A tyrosine on a β-strand, with a valine and isoleucines close by, sat at the center of this nanobody's site on 2-amino-4-hydroxy-6-hydroxymethyldihydropteridine pyrophosphokinase, a folate biosynthesis enzyme, here from Alphaproteobacteria. All structures and binding outcomes below were predicted by computer, not measured.

Target sequence: MYKLIYLGIGSNLNGKDNETPLQNCKKAIIELKKNINVSKISSWYKSEPVPVSNQPWFINCVVEINTNKSPLDLLDLVLSIEENFGRMRKKRNEARIIDIDIIDYKKKVIYERNKLITPHPRMHERSFVLLPFKELYPKWVHPIEKKGLQELIDNLTDKQKILKIGKK

Starting nanobody: EVQLVESGGGLVQPGRSLTLSCAASGFAFHYYVMGWYRQAPGKQRELVAAIYYKFTDYADSVKGRFTISRDNAKNSIYLQMNSLRPEDTALYYCAATTDRSWEGAYWGQGTQVTVSS

The predicted pose of the binder on its target:
């Protein structure tokens, strides 16, 4: 019974020591590998900020992991890694240098009030999740929507520019 | 534009029942955690009930008396309130979120429930 877990990783800010968003994402994968098995990594994608602005484009990928951590223990690991990258002051808010989201946890619908919802509740509107996820698991079906990834992609209403820029 | 419109509030005697409704529009309803919050005068807003997919969650003070339900075809949630008490008197809000916190949640205008003899 080997159902796997999928994480989304993204950055649009320079990190410590002027590391690029792509370097931040690669470094986040290295940190994940210290704690859990990362079995697949999607191509890198970059996407235009919405609304269009002078902000850097986002760099994203999806990774497949295998771990015995519970959903909440995995969340704690993810949050710990995000915190170690730090935050950058950005106008009205601080923003994380790296975002790591739990997209899908073994095809389970999980609801932990104020902590965790899986599948990620906004994935259906995010091309930067759906496209790389489809690379890793093209036959995945959303357990609530009962729709496959291609159908979710076809239903996107936001025509944000997004480009595949390669594999790791 | 997101809209959450509550209805069904009113004045009711202790021990009686009321059903609140909330009609939602402007977002992909079934992806959201939906909930009922209430605020009595001089008190902080508190969670009454939440529903996501098949999961429900209730404040201890209403367990066994209140039931939340969801109709995805009508983009609506309901709160069946039985055995009402004077301390249930409050402004009841419908809310929707996809966030782990309620930061950025959508809120309705509220519907008043008054339990008094």
């Amino acid at each position: 019974m080997y159902k796997l877990i999928y994480l989304g990783i993204g950055s649009n800010l320079n990190g410590k020591d002027n590391e690029t968003p792509l370097q931040n994402c690669k470094k986040a994968i290295i940190e994940l590998k210290k704690n859990i098995n990362v079995s697949k990594i999607s191509s890198w994608y970059k996407s235009e900020p919405v609304p269009v602005s002078n902000q850097p484009w986002f760099i994203n990928c999806v990774v497949e992991i295998n771990t015995n951590k519970s959903p909440l223990d995995l969340l704690d690991l993810v949050l710990s890694i995000e915190e170690n990258f730090g935050r950058m002051r950005k106008k009205r808010n601080e923003a994380r240098i790296i975002d790591i989201d739990i997209i899908d946890y073994k095809k389970k619908v999980i609801y932990e009030r104020n902590k965790l919802i899986t599948p990620h509740p906004r994935m259906h509107e995010r091309s930067f999740v759906l496209l790389p996820f489809k690379e890793l698991y093209p036959k995945w079906v959303h357990p609530i929507e009962k729709k496959g990834l291609q159908e979710l992609i076809d239903n996107l209403t936001d025509k944000q520019k997004i480009l595949k820029i390669g594999k790791k | 534009e997101v809209q959450l419109v509550e209805s069904g509030g009113g004045l009711v005697q202790p021990g009686r029942s009321l059903t609140l409704s909330c009609a939602a529009s402007g977002f992909a309803f079934h992806y959201y955690v939906m909930g009922w919050y209430r605020q009595a005068p001089g008190k902080q807003r508190e969670l009454v009930a939440a529903i996501y997919y098949k999961f429900t969650d209730y404040a201890d003070s209403v367990k066994g008396r209140f039931t939340i339900s969801r109709d995805n075809a009508k983009n609506s949630i309901y709160l069946q309130m039985n055995s009402l008490r004077p301390e249930d008197t409050a402004l009841y809000y419908c809310a929707a979120t996809t966030d782990r916190s309620w930061e950025g949640a959508y809120w309705g205008q509220g519907t008043q429930v008054t339990v008094s003899s």

Numbering is sequential along each chain, with no antibody scheme applied. That tyrosine, the target's Tyr111, touched binder residues Val33, Tyr52 and Phe55. Around it, the target's Arg113 paired with binder Asp57, its Glu145 hydrogen-bonded to CDR1, and its Asn114, Lys115 and Arg122 met CDR3. Each design was made from, and compared with, the best design so far.

## Design 1: T98Y

T98Y had essentially no predicted effect on binding. In CDR3, Thr98 had rested against the target's Pro121 and Arg122 and hydrogen-bonded to the arginine. Tyrosine kept only the packing on Arg122, so either the lost contacts mattered little or the ring made up for them. Threonine stayed.

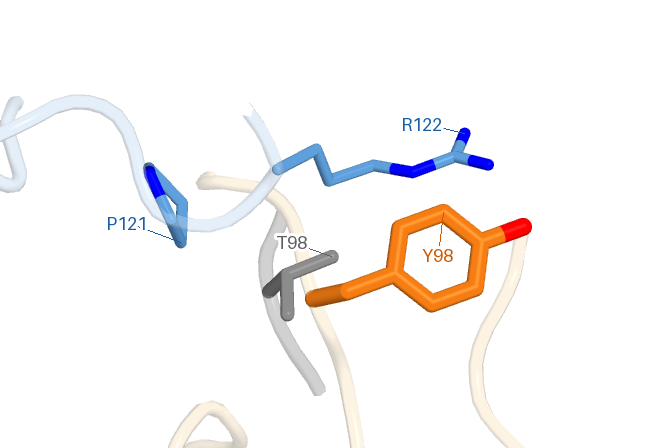
T98Y, with the old side chain in gray, the new one in orange, and target residues Pro121 and Arg122 in blue. The close-ups each come from a single predicted structure, whose polar contacts are dashed; a bond that most other predictions lack is treated as absent in the text.

## Design 2: Y52R

When Y52R was introduced, predicted binding declined sharply. Tyr52 in CDR2 had lain against the target's Tyr111, Ile117 and Ile144, whereas the arginine variant could not be placed reliably. A charge was probably costly to bury on so nonpolar a patch.

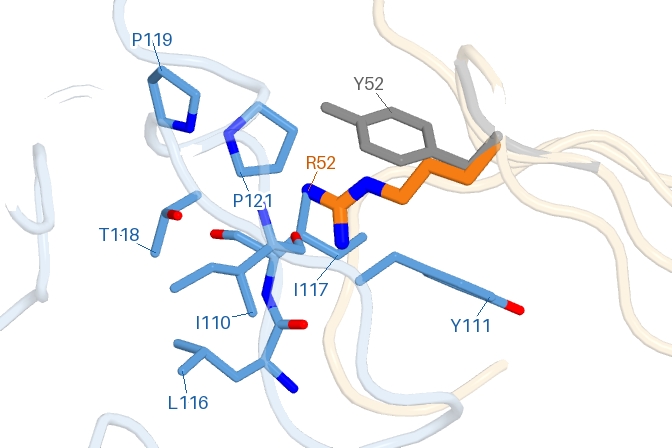
Y52R laid onto the earlier design's pose, near target residues Tyr111 and Ile117.

## Design 3: D57N

D57N gave what was predicted to be a looser binder. Asp57 in CDR2 had formed a salt bridge with the target's Arg113, which asparagine, similar in shape but neutral, cannot do. The missing charge was the likely cause, though no dependable structure emerged to confirm it.

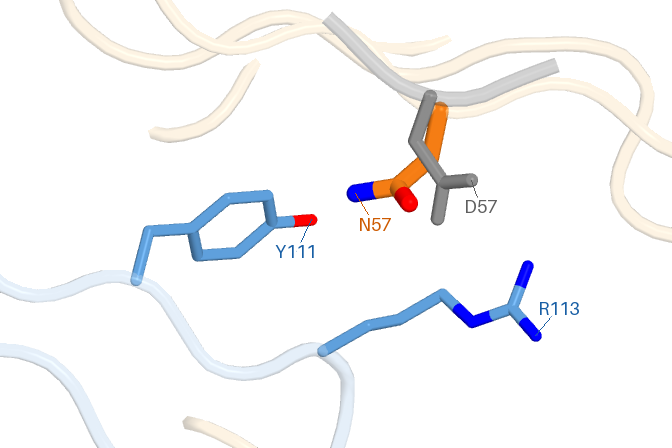
D57N beside target residues Tyr111 and Arg113.

## Design 4: D99P

With D99P, the modelled hold on the target was about the same. Asp99 in CDR3 had only grazed the target's Arg122. Proline met Leu116, Ile117 and Pro121 and made a main-chain hydrogen bond with Lys115.

The binder also shifted: its Arg100 gained a salt bridge to target Glu82 but let go of Lys115, and its Thr98 lost the hydrogen bond to Arg122. Gains and losses may have cancelled, and the mutation was not kept.

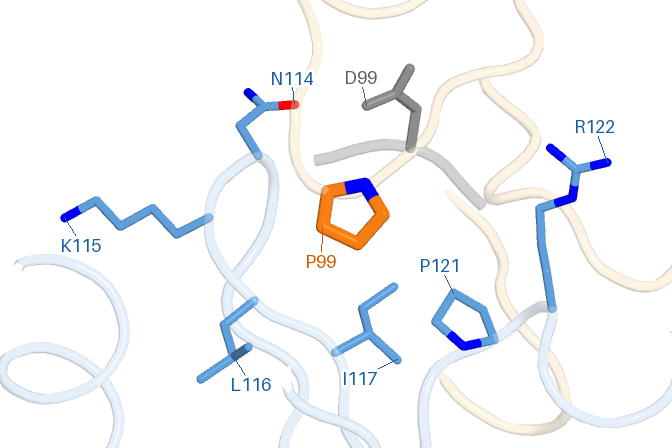
D99P with target residues Lys115, Leu116, Ile117, Pro121 and Arg122.

## Design 5: Y52M

The interface after Y52M was predicted to be less stable. No trustworthy placement showed whether methionine reached the target's Tyr111, Ile117 and Ile144 as tyrosine had. Since methionine is nonpolar but flexible, the result suggested that hydrophobicity alone could not replace a flat, rigid ring.

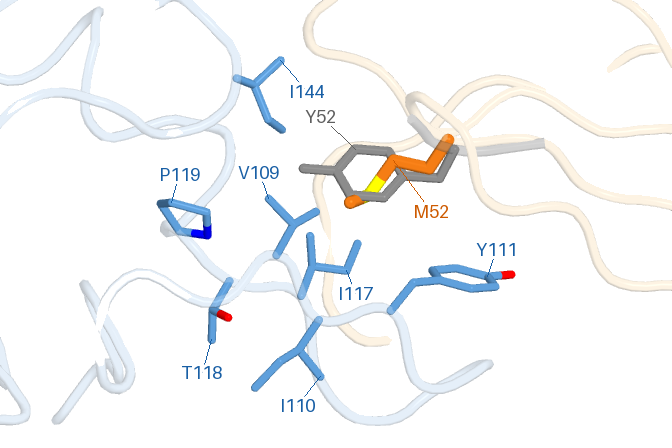
Y52M among target residues Tyr111, Ile117 and Ile144.

## Design 6: V33W

The V33W variant's affinity was estimated to be far lower than the starting design's. Val33 in CDR1 had sat against the target's Tyr111. With tryptophan the binding geometry was uncertain, but an indole was plausibly too large for the space a valine had filled.

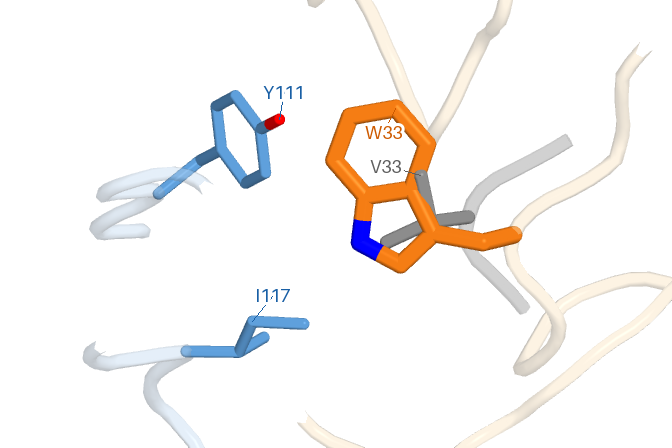
V33W next to target residues Tyr111 and Ile117.

## Design 7: Y52L

Y52L was computed to be unfavorable. Leucine removed the ring that had spanned the target's Tyr111, Ile117 and Ile144, and its own contacts could not be assigned with confidence. As with methionine, an aliphatic side chain seemed a poor substitute, and the starting sequence remained the best design so far.

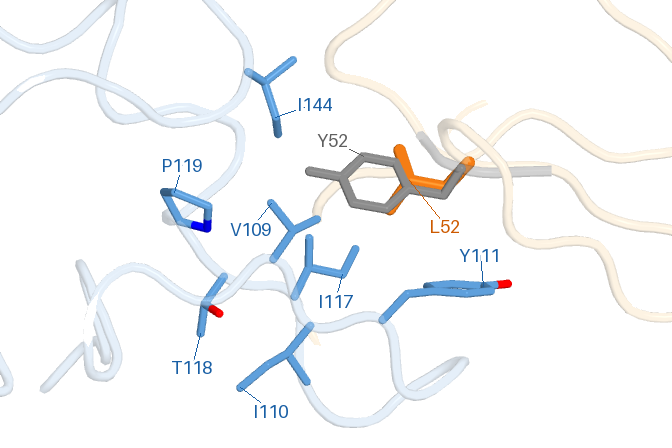
Y52L facing target residues Tyr111, Ile117 and Ile144.

## Design 8: F55I

When F55I was introduced, predicted binding improved greatly. Phe55 in CDR2 had touched the target's Val109 and Tyr111, and isoleucine kept both while adding Ile110. Elsewhere on the binder, Ala50 reached Tyr111, Tyr52 reached Val109, and the backbone of Tyr58 hydrogen-bonded to Arg113.

The compact, branched side chain may have let the whole loop settle closer to the target strand. F55I was carried forward.

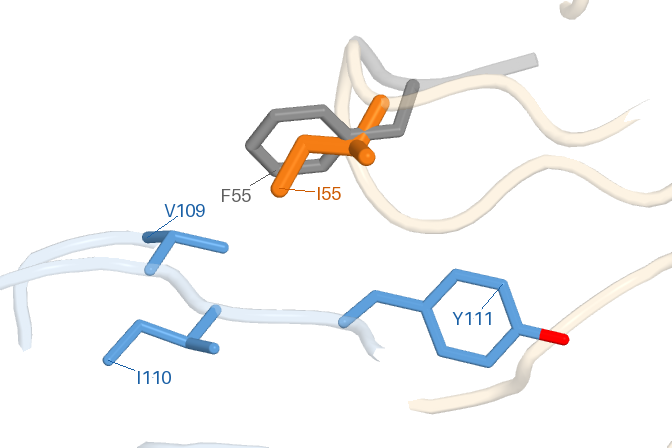
F55I against target residues Val109, Ile110 and Tyr111.

## Design 9: R100P

R100P produced a much tighter predicted binder than the best design so far. Arg100 in CDR3 had contacted the target's Asn114 and Lys115, with a main-chain hydrogen bond to Asn114. Proline preserved all of this and extended the packing to Leu116 and Ile117. Binder Trp102 gained a hydrogen bond to target Tyr111, while binder Tyr58 lost its bond to Arg113.

Proline offers a nonpolar ring and restricts the backbone while its carbonyl can still accept a hydrogen bond, so it may have both filled the site and steadied the loop. R100P was kept alongside F55I.

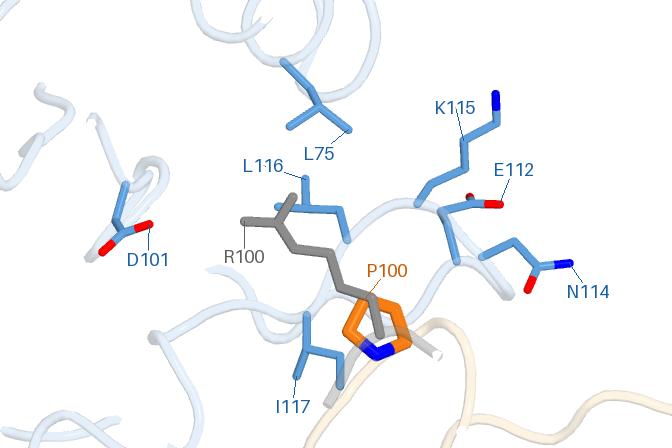
R100P with target residues Asn114, Lys115, Leu116 and Ile117.

## Design 10: Y53W and I55A

With Y53W and I55A together, the modelled hold was much looser. In CDR2, Trp53 touched the target's Val109 and Ile144 just as tyrosine had, but Ala55 had no lasting contact where isoleucine had covered Val109 through Tyr111. That loss was the more visible explanation, although neither mutation was tested alone.

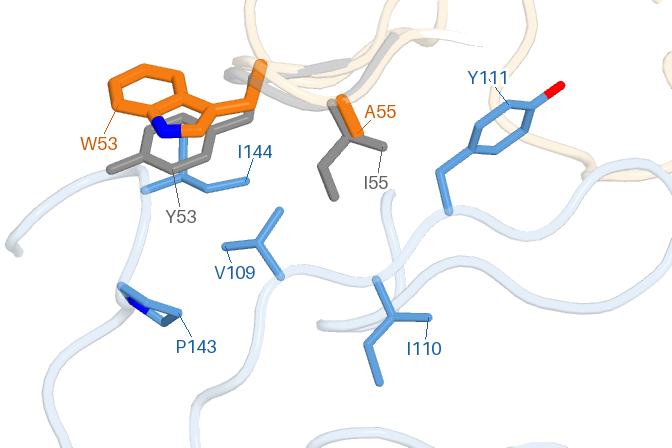
Y53W and I55A near target residues Val109, Ile110, Tyr111 and Ile144.

## Design 11: I55M

The interface after I55M was expected to be less stable. Methionine merely brushed the target's Val109 and gave up Ile110 and Tyr111. Together with the phenylalanine result, this suggested that isoleucine's shape counted for more than nonpolar bulk.

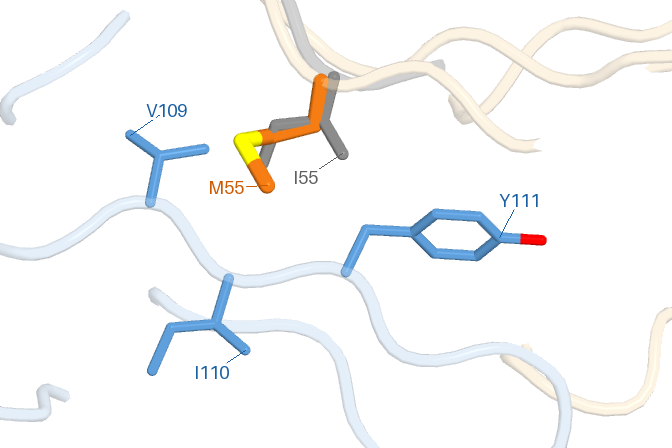
I55M alongside target residues Val109, Ile110 and Tyr111.

## Design 12: V33L

The V33L variant's affinity was estimated to be close to that of the best design so far. Val33 by now touched the target's Tyr111 and Ile117, and leucine did likewise. Binder Trp102 lost its hydrogen bond to Tyr111, perhaps offset by new ones from binder Asp57 to Tyr111 and from the Tyr58 backbone to Arg113. Valine was retained.

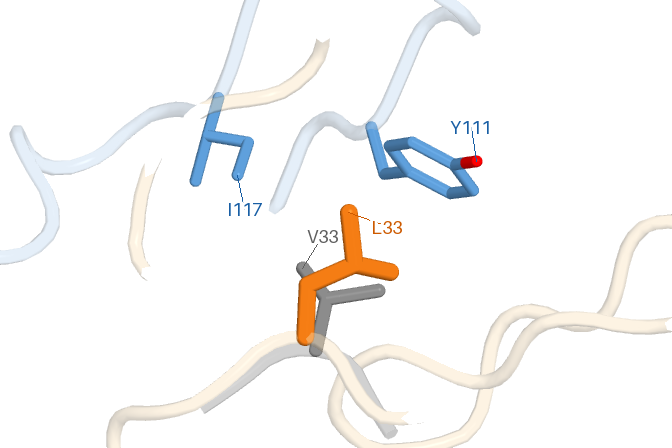
V33L beside target residues Tyr111 and Ile117.

## Design 13: V33I

V33I was predicted to be unfavorable. Isoleucine also met the target's Tyr111 and Ile117, but Tyr111 lost both its packing with binder Asp57 and its hydrogen bond with binder Trp102. The extra carbon may have disturbed these neighbors without the compensating bonds seen with leucine.

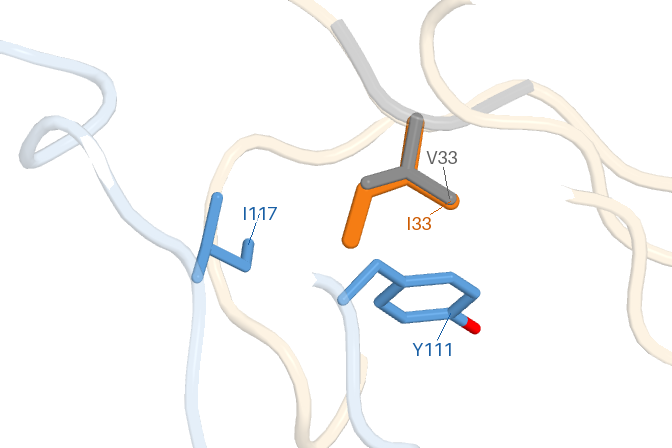
V33I with target residues Tyr111 and Ile117.

## Design 14: Y52W and Y53F

When Y52W and Y53F were introduced, computed binding declined. Trp52 still touched the target's Val109, Tyr111, Ile117 and Ile144, and Phe53 still touched Val109 and Ile144. The contacts therefore did not explain the drop, which could have come from the larger ring, the missing hydroxyls or both.

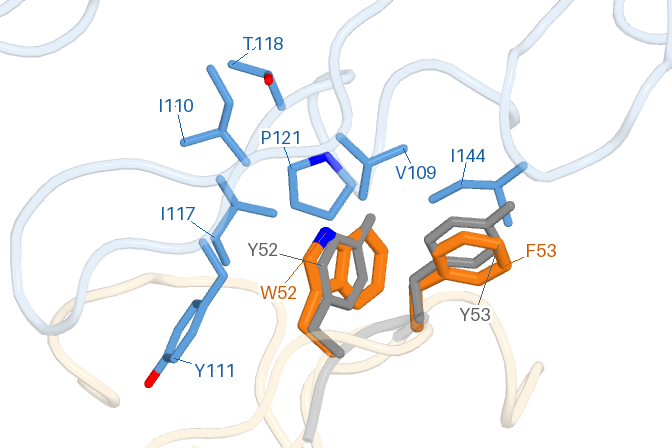
Y52W and Y53F among target residues Val109, Tyr111, Ile117 and Ile144.

## Design 15: P100L

P100L yielded a looser predicted binder. Leucine covered the same target stretch as proline, Asn114 through Ile117, but lacked the main-chain hydrogen bond to Asn114. Binder Thr98 also came off Pro121, and binder Trp102 lost its bond to Tyr111.

A new salt bridge from binder Asp99 to Arg122 and a backbone hydrogen bond from binder Tyr58 to Arg113 did not make up the difference. Proline's value probably lay partly in the loop shape it imposed.

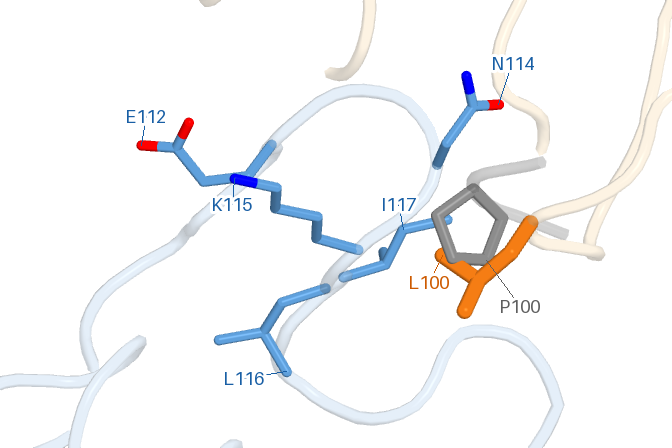
P100L against target residues Asn114, Lys115, Leu116 and Ile117.

## Design 16: Y31F and P100F

With Y31F and P100F, the modelled grip became far looser. Phe31 in CDR1 kept tyrosine's contacts with the target's His124 and Glu145, while Phe100 lost Leu116 and the main-chain bond to Asn114. Again, binder Trp102 lost its bond to Tyr111 and binder Tyr58 regained one to Arg113. The resemblance to P100L pointed toward position 100, but a cost from Y31F could not be excluded.

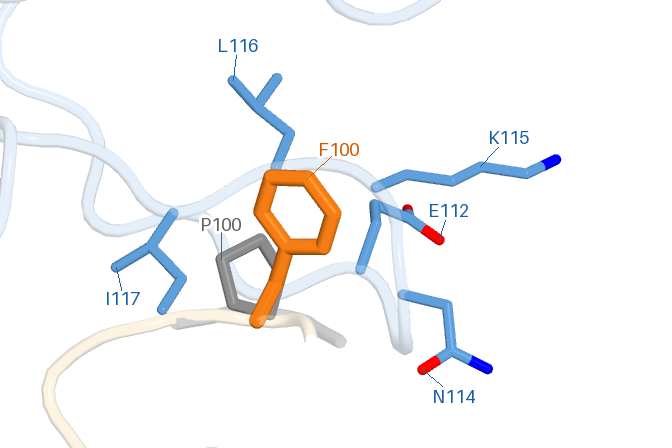
P100F near target residues Asn114, Lys115, Leu116 and Ile117.

## Design 17: Y52R

The affinity of Y52R, now in the F55I and R100P background, was estimated to be lower than that of the best design so far. Arginine kept the target's Tyr111 and Ile117 and hydrogen-bonded to the backbone of Thr118 and Pro119. However, it gave up Val109 and Ile144, and binder Ile55 came away from Tyr111. The new polar bonds apparently did not repay the lost nonpolar packing.

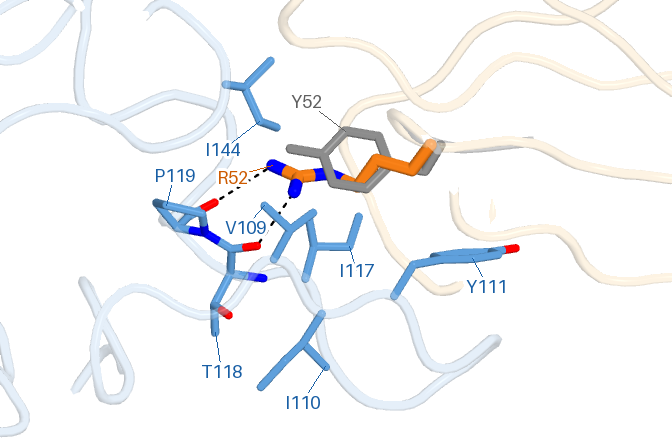
Y52R with target residues Tyr111, Ile117, Thr118 and Pro119.

## Design 18: H30S and Y52F

H30S with Y52F was predicted to be favorable. In CDR1, Ser30 kept histidine's hydrogen bond to the target's Glu145, though not its packing. Phe52 held tyrosine's contacts with Val109, Tyr111, Ile117 and Ile144, and binder Asp57 stopped touching Tyr111.

No new contact accounted for the gain. A ring without a hydroxyl may have been easier to bury, or serine may have made its bond with less crowding, but the pair could not be separated. Both mutations were kept.

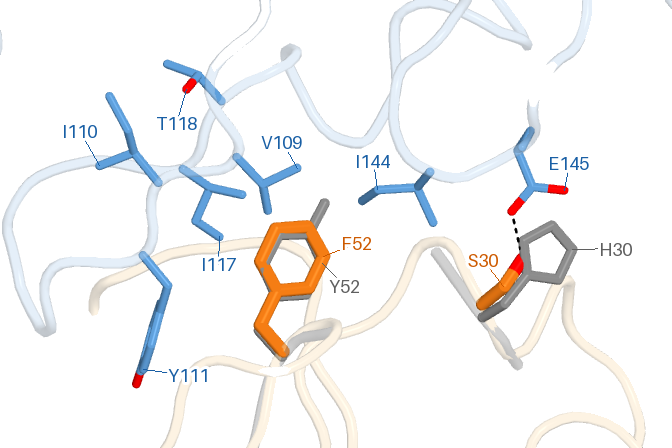
H30S and Y52F with target residues Val109, Tyr111, Ile117, Ile144 and Glu145.

## What the predictions favored

Design 18 was the best overall. It carried H30S, Y52F, F55I and R100P, had a confidently modelled interface, and was predicted to bind far better than the start.

Final nanobody: EVQLVESGGGLVQPGRSLTLSCAASGFAFSYYVMGWYRQAPGKQRELVAAIFYKITDYADSVKGRFTISRDNAKNSIYLQMNSLRPEDTALYYCAATTDPSWEGAYWGQGTQVTVSS

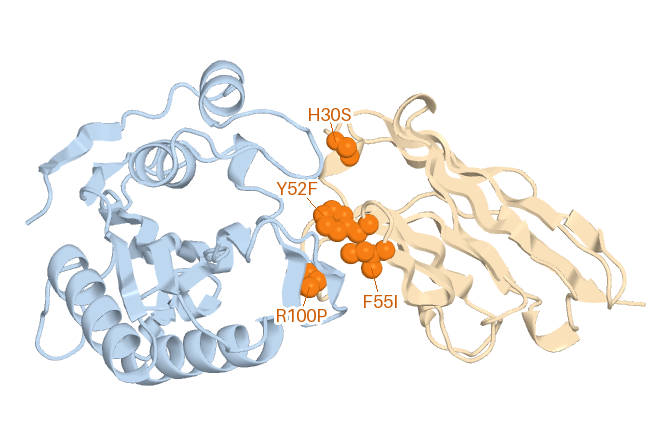
The whole final complex, with the target in pale blue, the binder in pale orange and the side chains that differ from the start as orange spheres.

The predictions favored closely fitted nonpolar side chains over the target's Val109, Tyr111, Ile117 and Ile144. On the binder, that meant a six-membered aromatic ring at 52, isoleucine at 55, and valine or leucine at 33. Proline was preferred at 100, where it combined packing on the target's Leu116 and Ile117 with a backbone bond to Asn114.

Around that core, the best models paired binder Asp57 with the target's Arg113 and offered Glu145 a hydrogen bond from position 30. Binder Tyr31 and Tyr53 added packing but were changed only in double mutants, and positions 98 and 99 each tolerated the one mutation tried.

The choices to avoid, by these predictions, were arginine or an aliphatic chain at 52, tryptophan or isoleucine at 33, phenylalanine or methionine at 55 (and probably alanine), a neutral amide at 57, and larger side chains in place of the proline at 100.